# A nanobody against VPS28: reading the interface residue by residue

Target, vacuolar protein sorting-associated protein 28 homolog (VPS28): MNKFRFDCPAAMERIREGRPITIKDDKGNTSKCIADIVSLFITITDRLRLNMKSMDELQPDLKDLYDTMNRLTLLPHDFEGKLKIKEWLDTMSSMRASDELDESQVRQLIFDMESSYNAFNKILHNS

Starting binder, a nanobody: QVQLQESGGGLVQAGGSLRLSCAASGSIFFILRMGWYRQAPGKQRELVAHSYLYRPPIYADSVKGRFTISRDNAKNTVYLQMNSLKPEDTAVYYCNALFIDIGFRVNEYWGQGTQVTVSS

This is the structural model for those sequences.
């Protein structure tokens, strides 16, 4: 749908003004991947904290997060945060759409999402 | 600098409706999330609704079916349509926004709050 368009006019204007991007920009592809990754971390964590824990609510966003991370070349191939998300996707592959994570799984997934996001931020801002 | 300007609060009778608005202005690179929280006297601030760029909105259970969050991306403005208001909805309503700056750091901003009072 609109993954290749920013829905925020001010953000598009700043890009068009040629302002420096802290991460090297290769035709906007890197910047879009980073924005999508950050947005997915926030969205998934918000949903988990509101007890939205069924597979059809979680798996598509986790899959999108994993796939987007794989497209971001500045991430090491063995980035721990990505590998943790892959482990969750593997766990979910045996579950039905209506199945739910139990309470301990929800707590662990929140922890793993926060840990992965912190590690992601370190890579983005480590110079 | 980013500023959030809220409007639309006021006094309304139970069963009535109000529409809150929150416009974001200033040096915005990318809006990740906008939303509304509320705080009644003596209570903790609680989530009312979040609007996301690429995902469906989220609502607190207490407002589902009565409140609708929507967003005008051209105006960097979020709206909260509040229908079937109850006295329990009386609170100060705060706009909240998460922006990502050009360095890809997430920044959080809050409005000053707008009073909503629902009389019985």
């Amino acid at each position: 749908m609109n993954k290749f368009r920013f829905d925020c006019p001010a953000a598009m204007e700043r890009i068009r003004e040629g302002r420096p991007i802290t991460i090297k920009d290769d035709k906007g592809n890197t910047s879009k991947c980073i924005a999508d990754i950050v947005s997915l971390f926030i969205t998934i964590t918000d949903r988990l904290r509101l007890n939205m824990k069924s597979m059809d609510e979680l798996q598509p966003d986790l899959k999108d997060l994993y796939d987007t991370m794989n497209r971001l070349t500045l991430l090491p191939h063995d980035f721990e945060g990505k590998l943790k998300i892959k482990e969750w996707l593997d766990t979910m592959s045996s579950m039905r759409a209506s199945d739910e994570l139990d309470e301990s799984q929800v707590r662990q997934l929140i922890f793993d999402m926060e840990s992965s996001y912190n590690a992601f931020n370190k890579i983005l801002h480590n110079s | 600098q980013v500023q959030l300007q809220e409007s639309g609060g006021g006094l309304v009778q139970a069963g009535g409706s109000l529409r809150l608005s929150c416009a974001a202005s200033g040096s915005i690179f990318f809006i990740l999330r906008m939303g509304w929280y509320r705080q009644a006297p003596g209570k903790q601030r609680e989530l009312v609704a979040h609007s996301y760029l690429y995902r469906p909105p989220i609502y607190a259970d207490s407002v589902k079916g009565r409140f609708t969050i929507s967003r005008d991306n051209a105006k960097n403005t979020v709206y909260l349509q509040m229908n079937s208001l109850k006295p329990e909805d009386t609170a100060v309503y705060y706009c909240n926004a998460l922006f990502i700056d050009i360095g890809f750091r997430v920044n959080e901003y809050w409005g000053q709050g707008t009073q909503v009072t629902v009389s019985s």

Residues are numbered sequentially along each chain.

## The surface on VPS28

VPS28 is a subunit of ESCRT-I, a complex that sorts membrane proteins for degradation. The nanobody sat mainly on a helical stretch running from S31 to L50. Target residues I34, A35, V38, I42 and L50 gave this stretch a greasy strip. Acidic D46, D61 and D64 lay towards one end, with basic R47 among them, while H125 came in beside S31 and I34 at the other.

In the starting model, the binder's CDR3 covered the S31 and H125 end, with F104 against S31 and I34. CDR1 ran along the middle, where L32 met V38 and S39, and R33 formed a salt bridge with D46. CDR2 reached the acidic end through Y52, R55 and I58.

All of this is computed: each structure is a model, and each effect below rests on an interface score from structure prediction, not on an experiment. Whether any of these designs binds is unknown.

## CDR3 at S31, I34 and H125

The first step combined Y52→F/F104→G. Y52, in CDR2, lay against target T43 and D46 and hydrogen-bonded to D46; F104, in CDR3, covered S31 and I34. The double mutant was predicted to bind far more weakly, so the starting design stayed in place. The model gave no dependable placement for either new residue. A likely reason is that glycine, having no side chain, left greasy I34 uncovered.

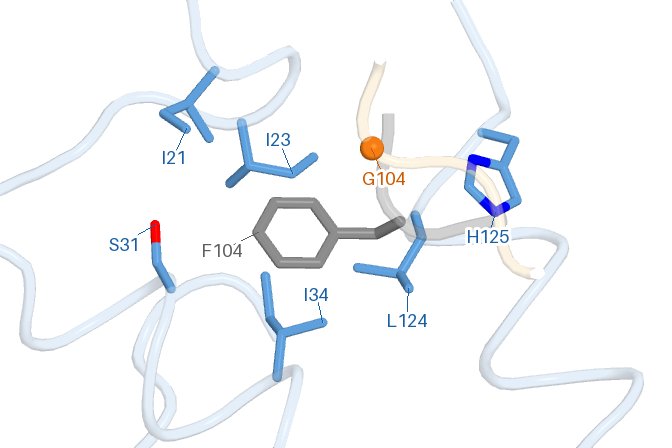
F104→G laid onto the earlier design's pose, with the old side chain gray, the new residue orange and target residues including S31, I34 and H125 blue. Throughout, dashed lines are the polar contacts of just the one model drawn; only those that persist from model to model count as bonds in the text.

The second step returned to position 104 with F104→Y/R105→Y. F104 still covered S31 and I34, and its neighbour R105 rested on H125. This pair was a better predicted binder than the start and became the best design so far. Y104 kept the old contacts, reached L124 and hydrogen-bonded to S31, while Y105 stayed on H125; the pose shifted somewhat. Tyrosine probably suited this mixed patch because it offers both an aromatic ring and a polar hydroxyl, though the two mutations were not separated.

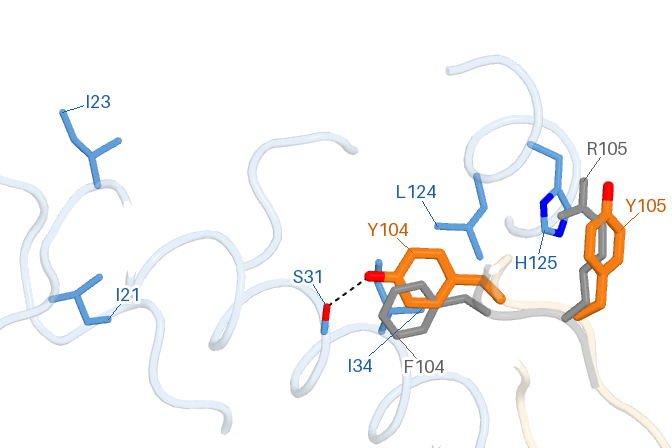
F104→Y and R105→Y beside target residues S31, I34, L124 and H125.

## CDR1 and CDR2 along the helix

Next came F30→L/R55→K. F30, in CDR1, sat on target A35; R55, in CDR2, touched T43 and D61 and made salt bridges with D61 and D64. The modelled interface deteriorated, and both mutations were dropped. L30 only grazed A35, and K55 kept T43 and the D61 bridge but lost the one to D64. New contacts from I58, I100 and V106 did not make up the difference. The weaker charge pairing may have contributed.

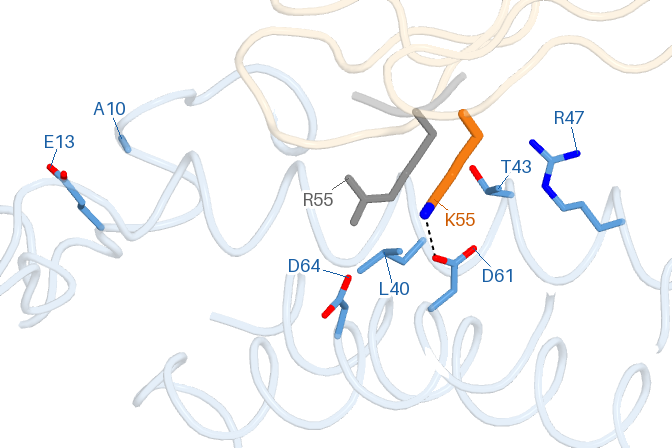
R55→K near target residues T43, R47, D61 and D64.

R55→K was then tried again in L32→K/Y52→D/R55→K. L32 lay along A35, V38, S39 and I42, while Y52 and R55 held their contacts with T43 and the acids. This triple mutant was predicted to bind about as well as the best design so far, which was kept. The binder had settled into a different pose: K32 paired with D36, D52 hydrogen-bonded to S39, and K55 bridged D64 alone. New polar contacts may have offset the lost ones, but with the whole pose changed, this says little about any single position.

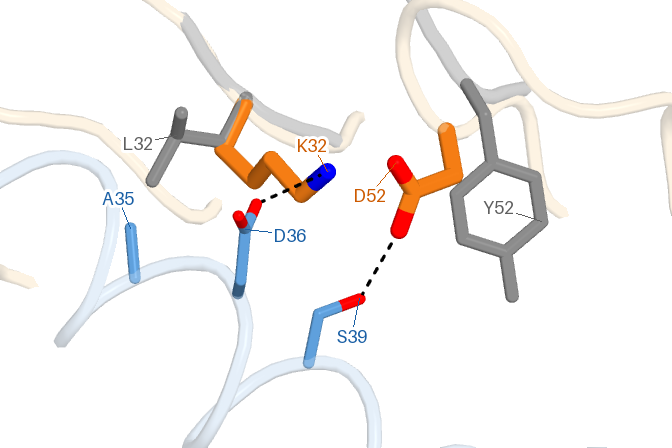
L32→K and Y52→D, with the old binder laid onto the new pose, beside target residues A35, D36 and S39.

## The loop edges and the D46 contact

L53→F/Y105→H changed two residues at the edges. L53, in CDR2, only brushed target S39, and Y105 lay on H125. The prediction was essentially level, and the best design so far stood. F53 found no lasting contact, while H105 still rested on H125. Histidine is also an aromatic ring, which may be why that contact survived.

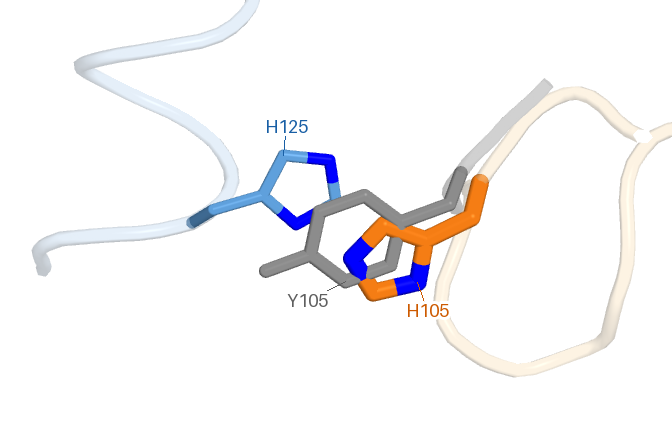
Y105→H beside target residue H125.

Position 53 came up again in L53→Y/V106→Y. Both old residues were marginal, with V106, in CDR3, just touching V38 and Y117. The pair was a far poorer predicted binder and was not carried forward. Neither tyrosine could be placed reliably. Crowding at 106 is one possibility, since a bulky ring at 53 had just been tolerated, but the contacts do not settle it.

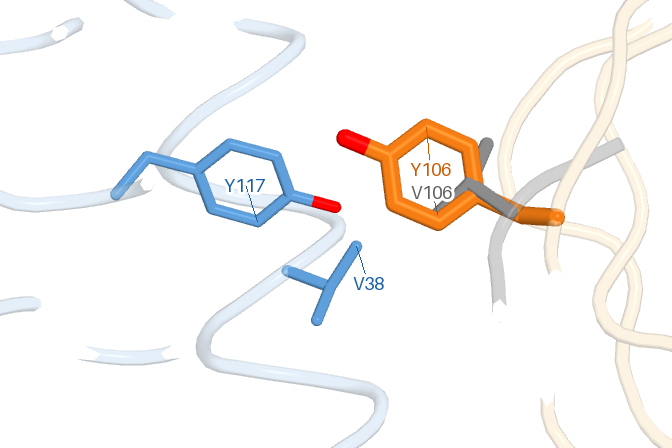
V106→Y laid onto the earlier design's pose, near target residues V38 and Y117.

The following step, R33→I/I58→L/Y105→L, touched all three loops. R33 made the salt bridge with D46, I58 lay on L50 and M52, and Y105 covered H125. The triple mutant was predicted to bind far worse, leaving the best design so far unchanged. Its model had no trustworthy arrangement for these residues. Replacing R33 with a greasy side chain probably hurt, since it left acidic D46 without its charged partner.

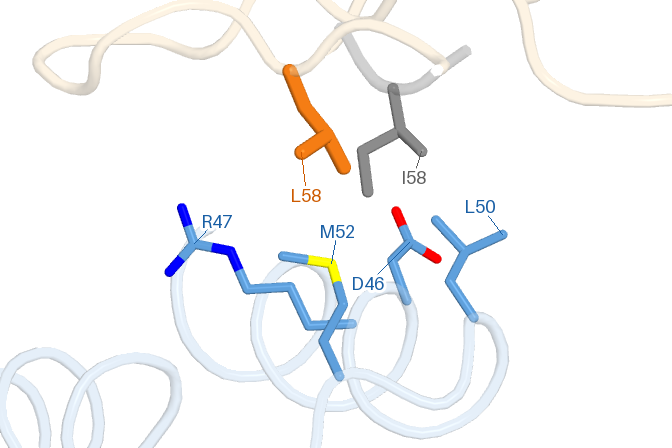
I58→L near target residues D46, R47, L50 and M52.

## CDR1 and CDR3 around A35

F30→Y/I100→L/E108→D was tried next. F30 sat on target A35, I100 in CDR3 lay on V38, and E108 had no steady contact with the target. The modelled interface improved, and all three mutations were carried into a new best design so far. Y30 now covered S31, K32 and A35 and hydrogen-bonded to the backbone of K32. L100 moved onto A35, I58 picked up R47, and D108 still touched nothing. The hydroxyl added at position 30 is a plausible source of the gain, though no variant isolated it.

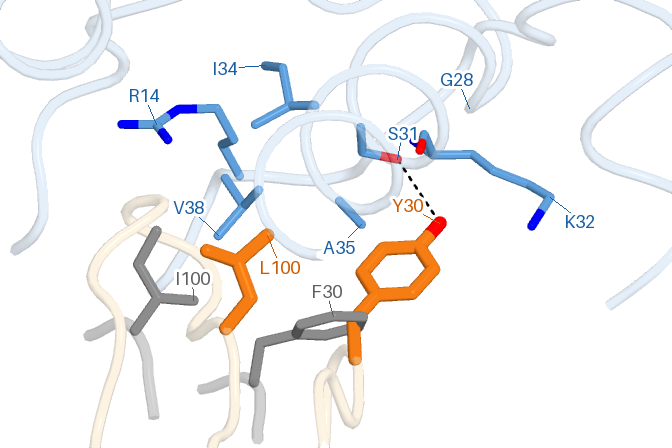
F30→Y and I100→L around target residues S31, K32, A35 and V38.

The same area was revisited with R33→L/L100→F/G103→S. R33 bridged D46, L100 sat on A35, and G103's backbone hydrogen-bonded to H125. The result was predicted to bind far more weakly and was set aside. F100 actually touched more of the target, meeting I34, A35 and V38. Against that, L33 merely grazed I42 and D46, S103 lost its hydrogen bond, and Y30 lost its own to K32. Greasy contact at 100 evidently did not compensate, and the missing charge opposite D46 is again a likely factor.

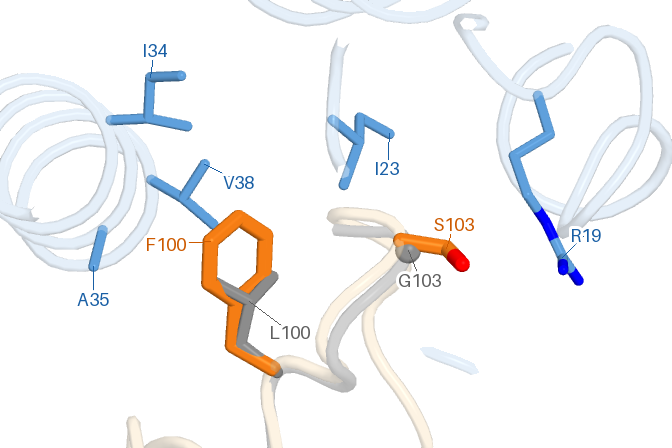
L100→F and G103→S, with the old binder laid onto the new pose, near target residues R19, I34, A35 and V38.

## CDR3 from I42 to H125

L98→I/I102→R altered two more CDR3 positions. L98 lay on target I42; I102 had no steady contact. This version came out about even, so the best design so far was retained. I98 touched I42 only lightly, R102 stayed free of the target, and L32 and I58 lost their contacts with S39 and R47. Why these small losses cost nothing is not clear from the contacts.

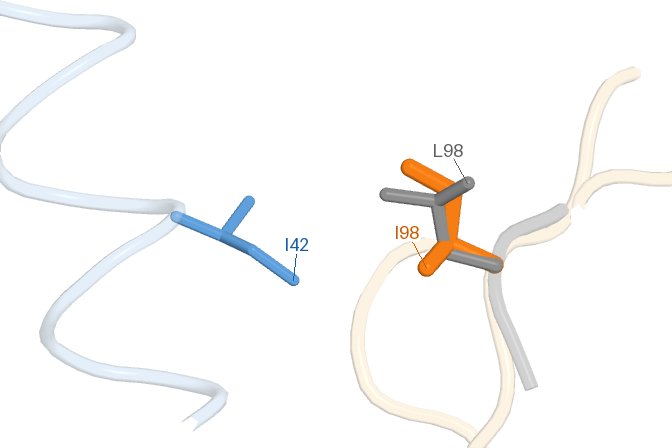
L98→I, with the old binder laid onto the new pose, beside target residue I42.

Y52→D/L100→S/Y104→R followed. Y52 held T43 and D46, L100 covered A35, and Y104 lay on I23, S31 and I34 while its backbone hydrogen-bonded to H125. The modelled interface deteriorated sharply, and none of the three was kept. No new contact could be read with confidence. An arginine at 104 probably suited greasy I23 and I34 poorly, but the other two changes may have mattered as well.

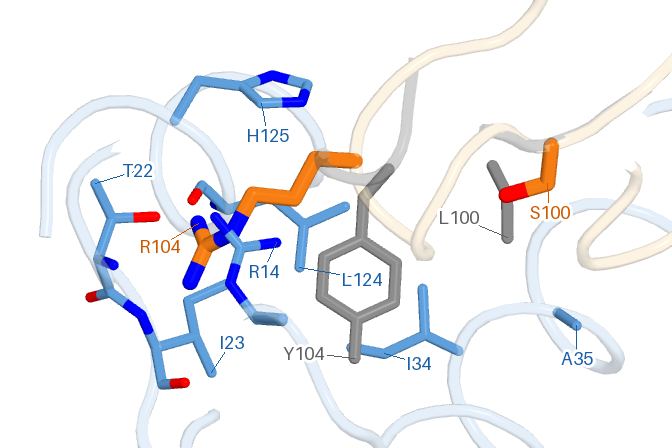
L100→S and Y104→R laid onto the earlier design's pose, near target residues I23, I34, A35 and H125.

## CDR2 and its neighbours at the acidic end

In R33→L/R55→H/Y104→S, R33 started with its D46 bridge, R55 with bridges to D61 and D64 despite having R47's like charge close by, and Y104 with its packing on I23, S31 and I34. The combination was a far poorer predicted binder, and the best design so far remained. H55 touched T43, R47 and D61 and hydrogen-bonded to D61, but L33 barely met D46. S104 kept only its backbone hydrogen bond to H125, and Y30 lost its contacts with S31 and K32. Serine was probably too small to replace the tyrosine ring.

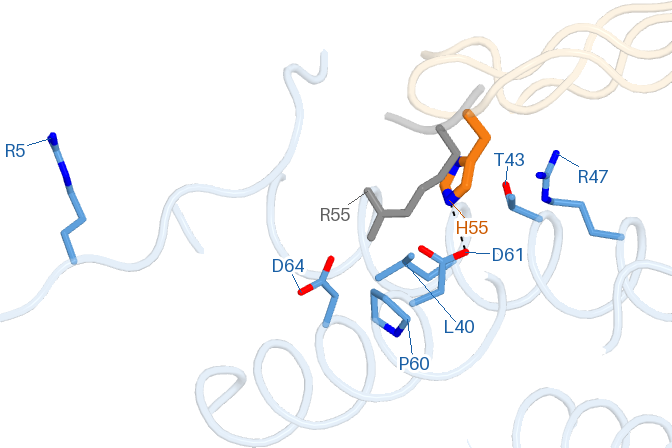
R55→H near target residues T43, R47, D61 and D64.

P56→S/I58→L stayed within CDR2. P56 just touched target R47, and I58 lay on R47, L50 and M52. Binding was predicted to be practically unchanged, and neither mutation was adopted. S56 grazed R47 as before, while L58 kept all its contacts and added D46. Leucine and isoleucine are similarly greasy and equal in size, which fits the result. It also makes I58→L a less likely culprit in the earlier triple mutant.

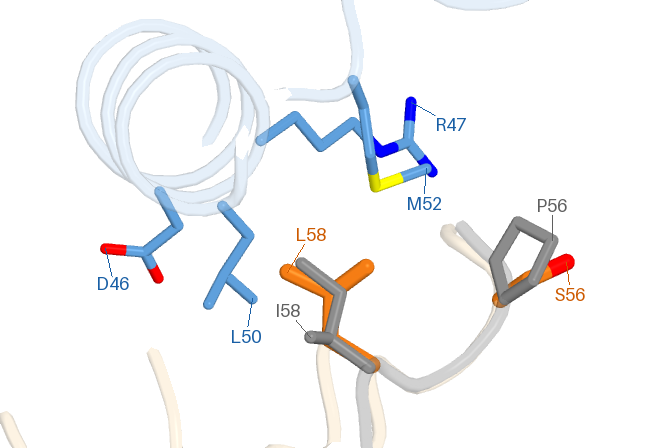
P56→S and I58→L near target residues D46, R47, L50 and M52.

R33→G/Y52→L changed both of the residues discussed so far as partners of D46: R33 through its salt bridge, Y52 through a hydrogen bond and its packing there and on T43. The pair was predicted to bind far worse and went no further. G33 touched nothing, and L52 met I42 and T43 but not D46. Y30 and L32 also lost contacts, while R55 gained L40. Neither replacement can pair with an acid, which probably explains much of the loss.

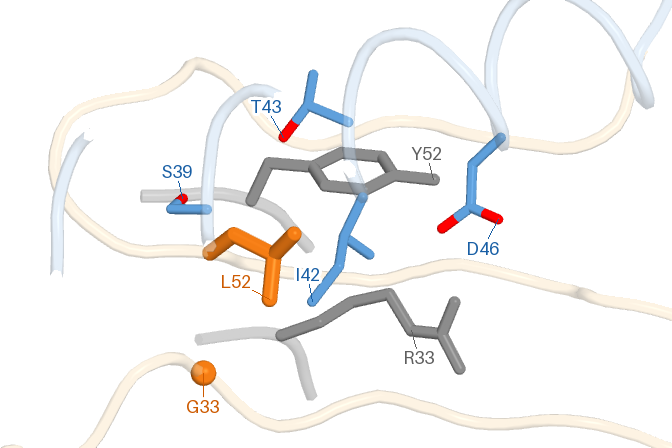
R33→G and Y52→L near target residues S39, I42, T43 and D46.

Y30→F/Y52→F/L100→D removed two hydroxyls and added a charge. Y30 had covered S31, K32 and A35 and bonded to K32's backbone, Y52 had held D46, and L100 had sat on A35. The triple mutant was predicted to bind far more weakly and was rejected. None of the new residues had a dependable position. A charged aspartate was probably a poor match for greasy A35, though the lost hydroxyls cannot be ruled out.

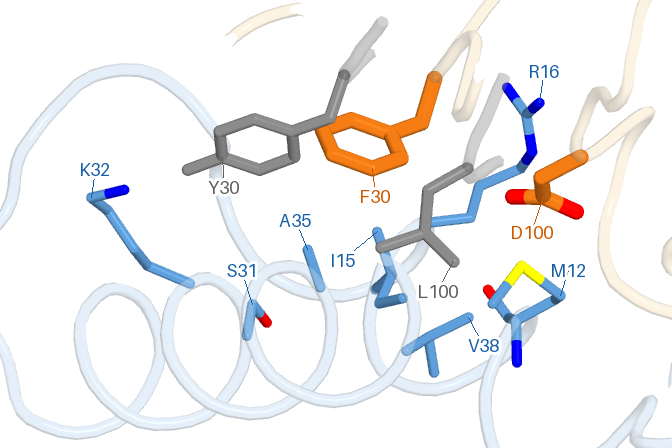
Y30→F and L100→D around target residues S31, K32, A35 and V38.

## The resulting design

The overall best was therefore the design carrying F30→Y, I100→L, F104→Y, R105→Y and E108→D, predicted to bind far more tightly than the start.

Best design: QVQLQESGGGLVQAGGSLRLSCAASGSIFYILRMGWYRQAPGKQRELVAHSYLYRPPIYADSVKGRFTISRDNAKNTVYLQMNSLKPEDTAVYYCNALFLDIGYYVNDYWGQGTQVTVSS

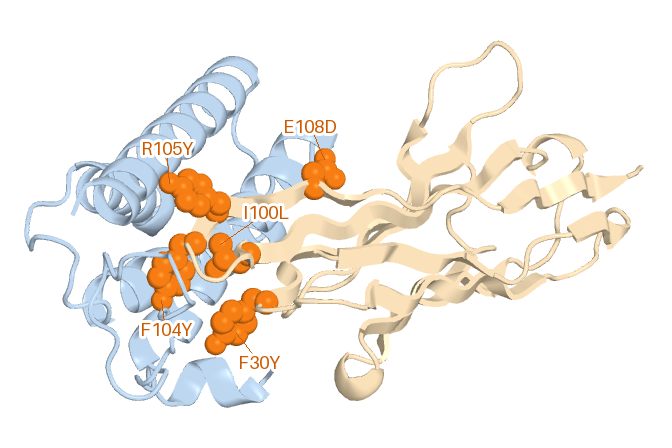
The whole complex, with the target pale blue, the binder pale orange and the side chains that differ from the start shown as orange spheres.

## What this target wants from a binder

The predictions favor an arginine at position 33, facing D46. Isoleucine, leucine and glycine there all came with large losses, though always alongside other mutations. Y52 supports the same acid, and replacing it usually went badly; aspartate was tolerated once, in a different pose. At 55, arginine can pair with both D61 and D64. Lysine gave mixed results, and histidine appeared only in a poor combination.

At the other end, the predictions favor a tyrosine at 104, over I23, S31 and I34; glycine, serine and arginine all accompanied large losses. Tyrosine at 30 suits A35 and the backbone of K32. Position 105 accepts an aromatic ring on H125, whether tyrosine or histidine.

Along the greasy strip, leucine at 100 is the safest choice seen. Serine and aspartate fared badly there, and so did phenylalanine, but only alongside the loss of R33. Positions 58 and 98 seem to accept either leucine or isoleucine.

The main things to avoid are leaving D46 without a partner, putting small or charged residues at 104, and adding polar ones at 100. Extra greasy contact did not rescue a design that had lost its charge pairing. Most of these mutations were tested in company, so single changes at 33, 52 and 104 would be the most informative follow-up.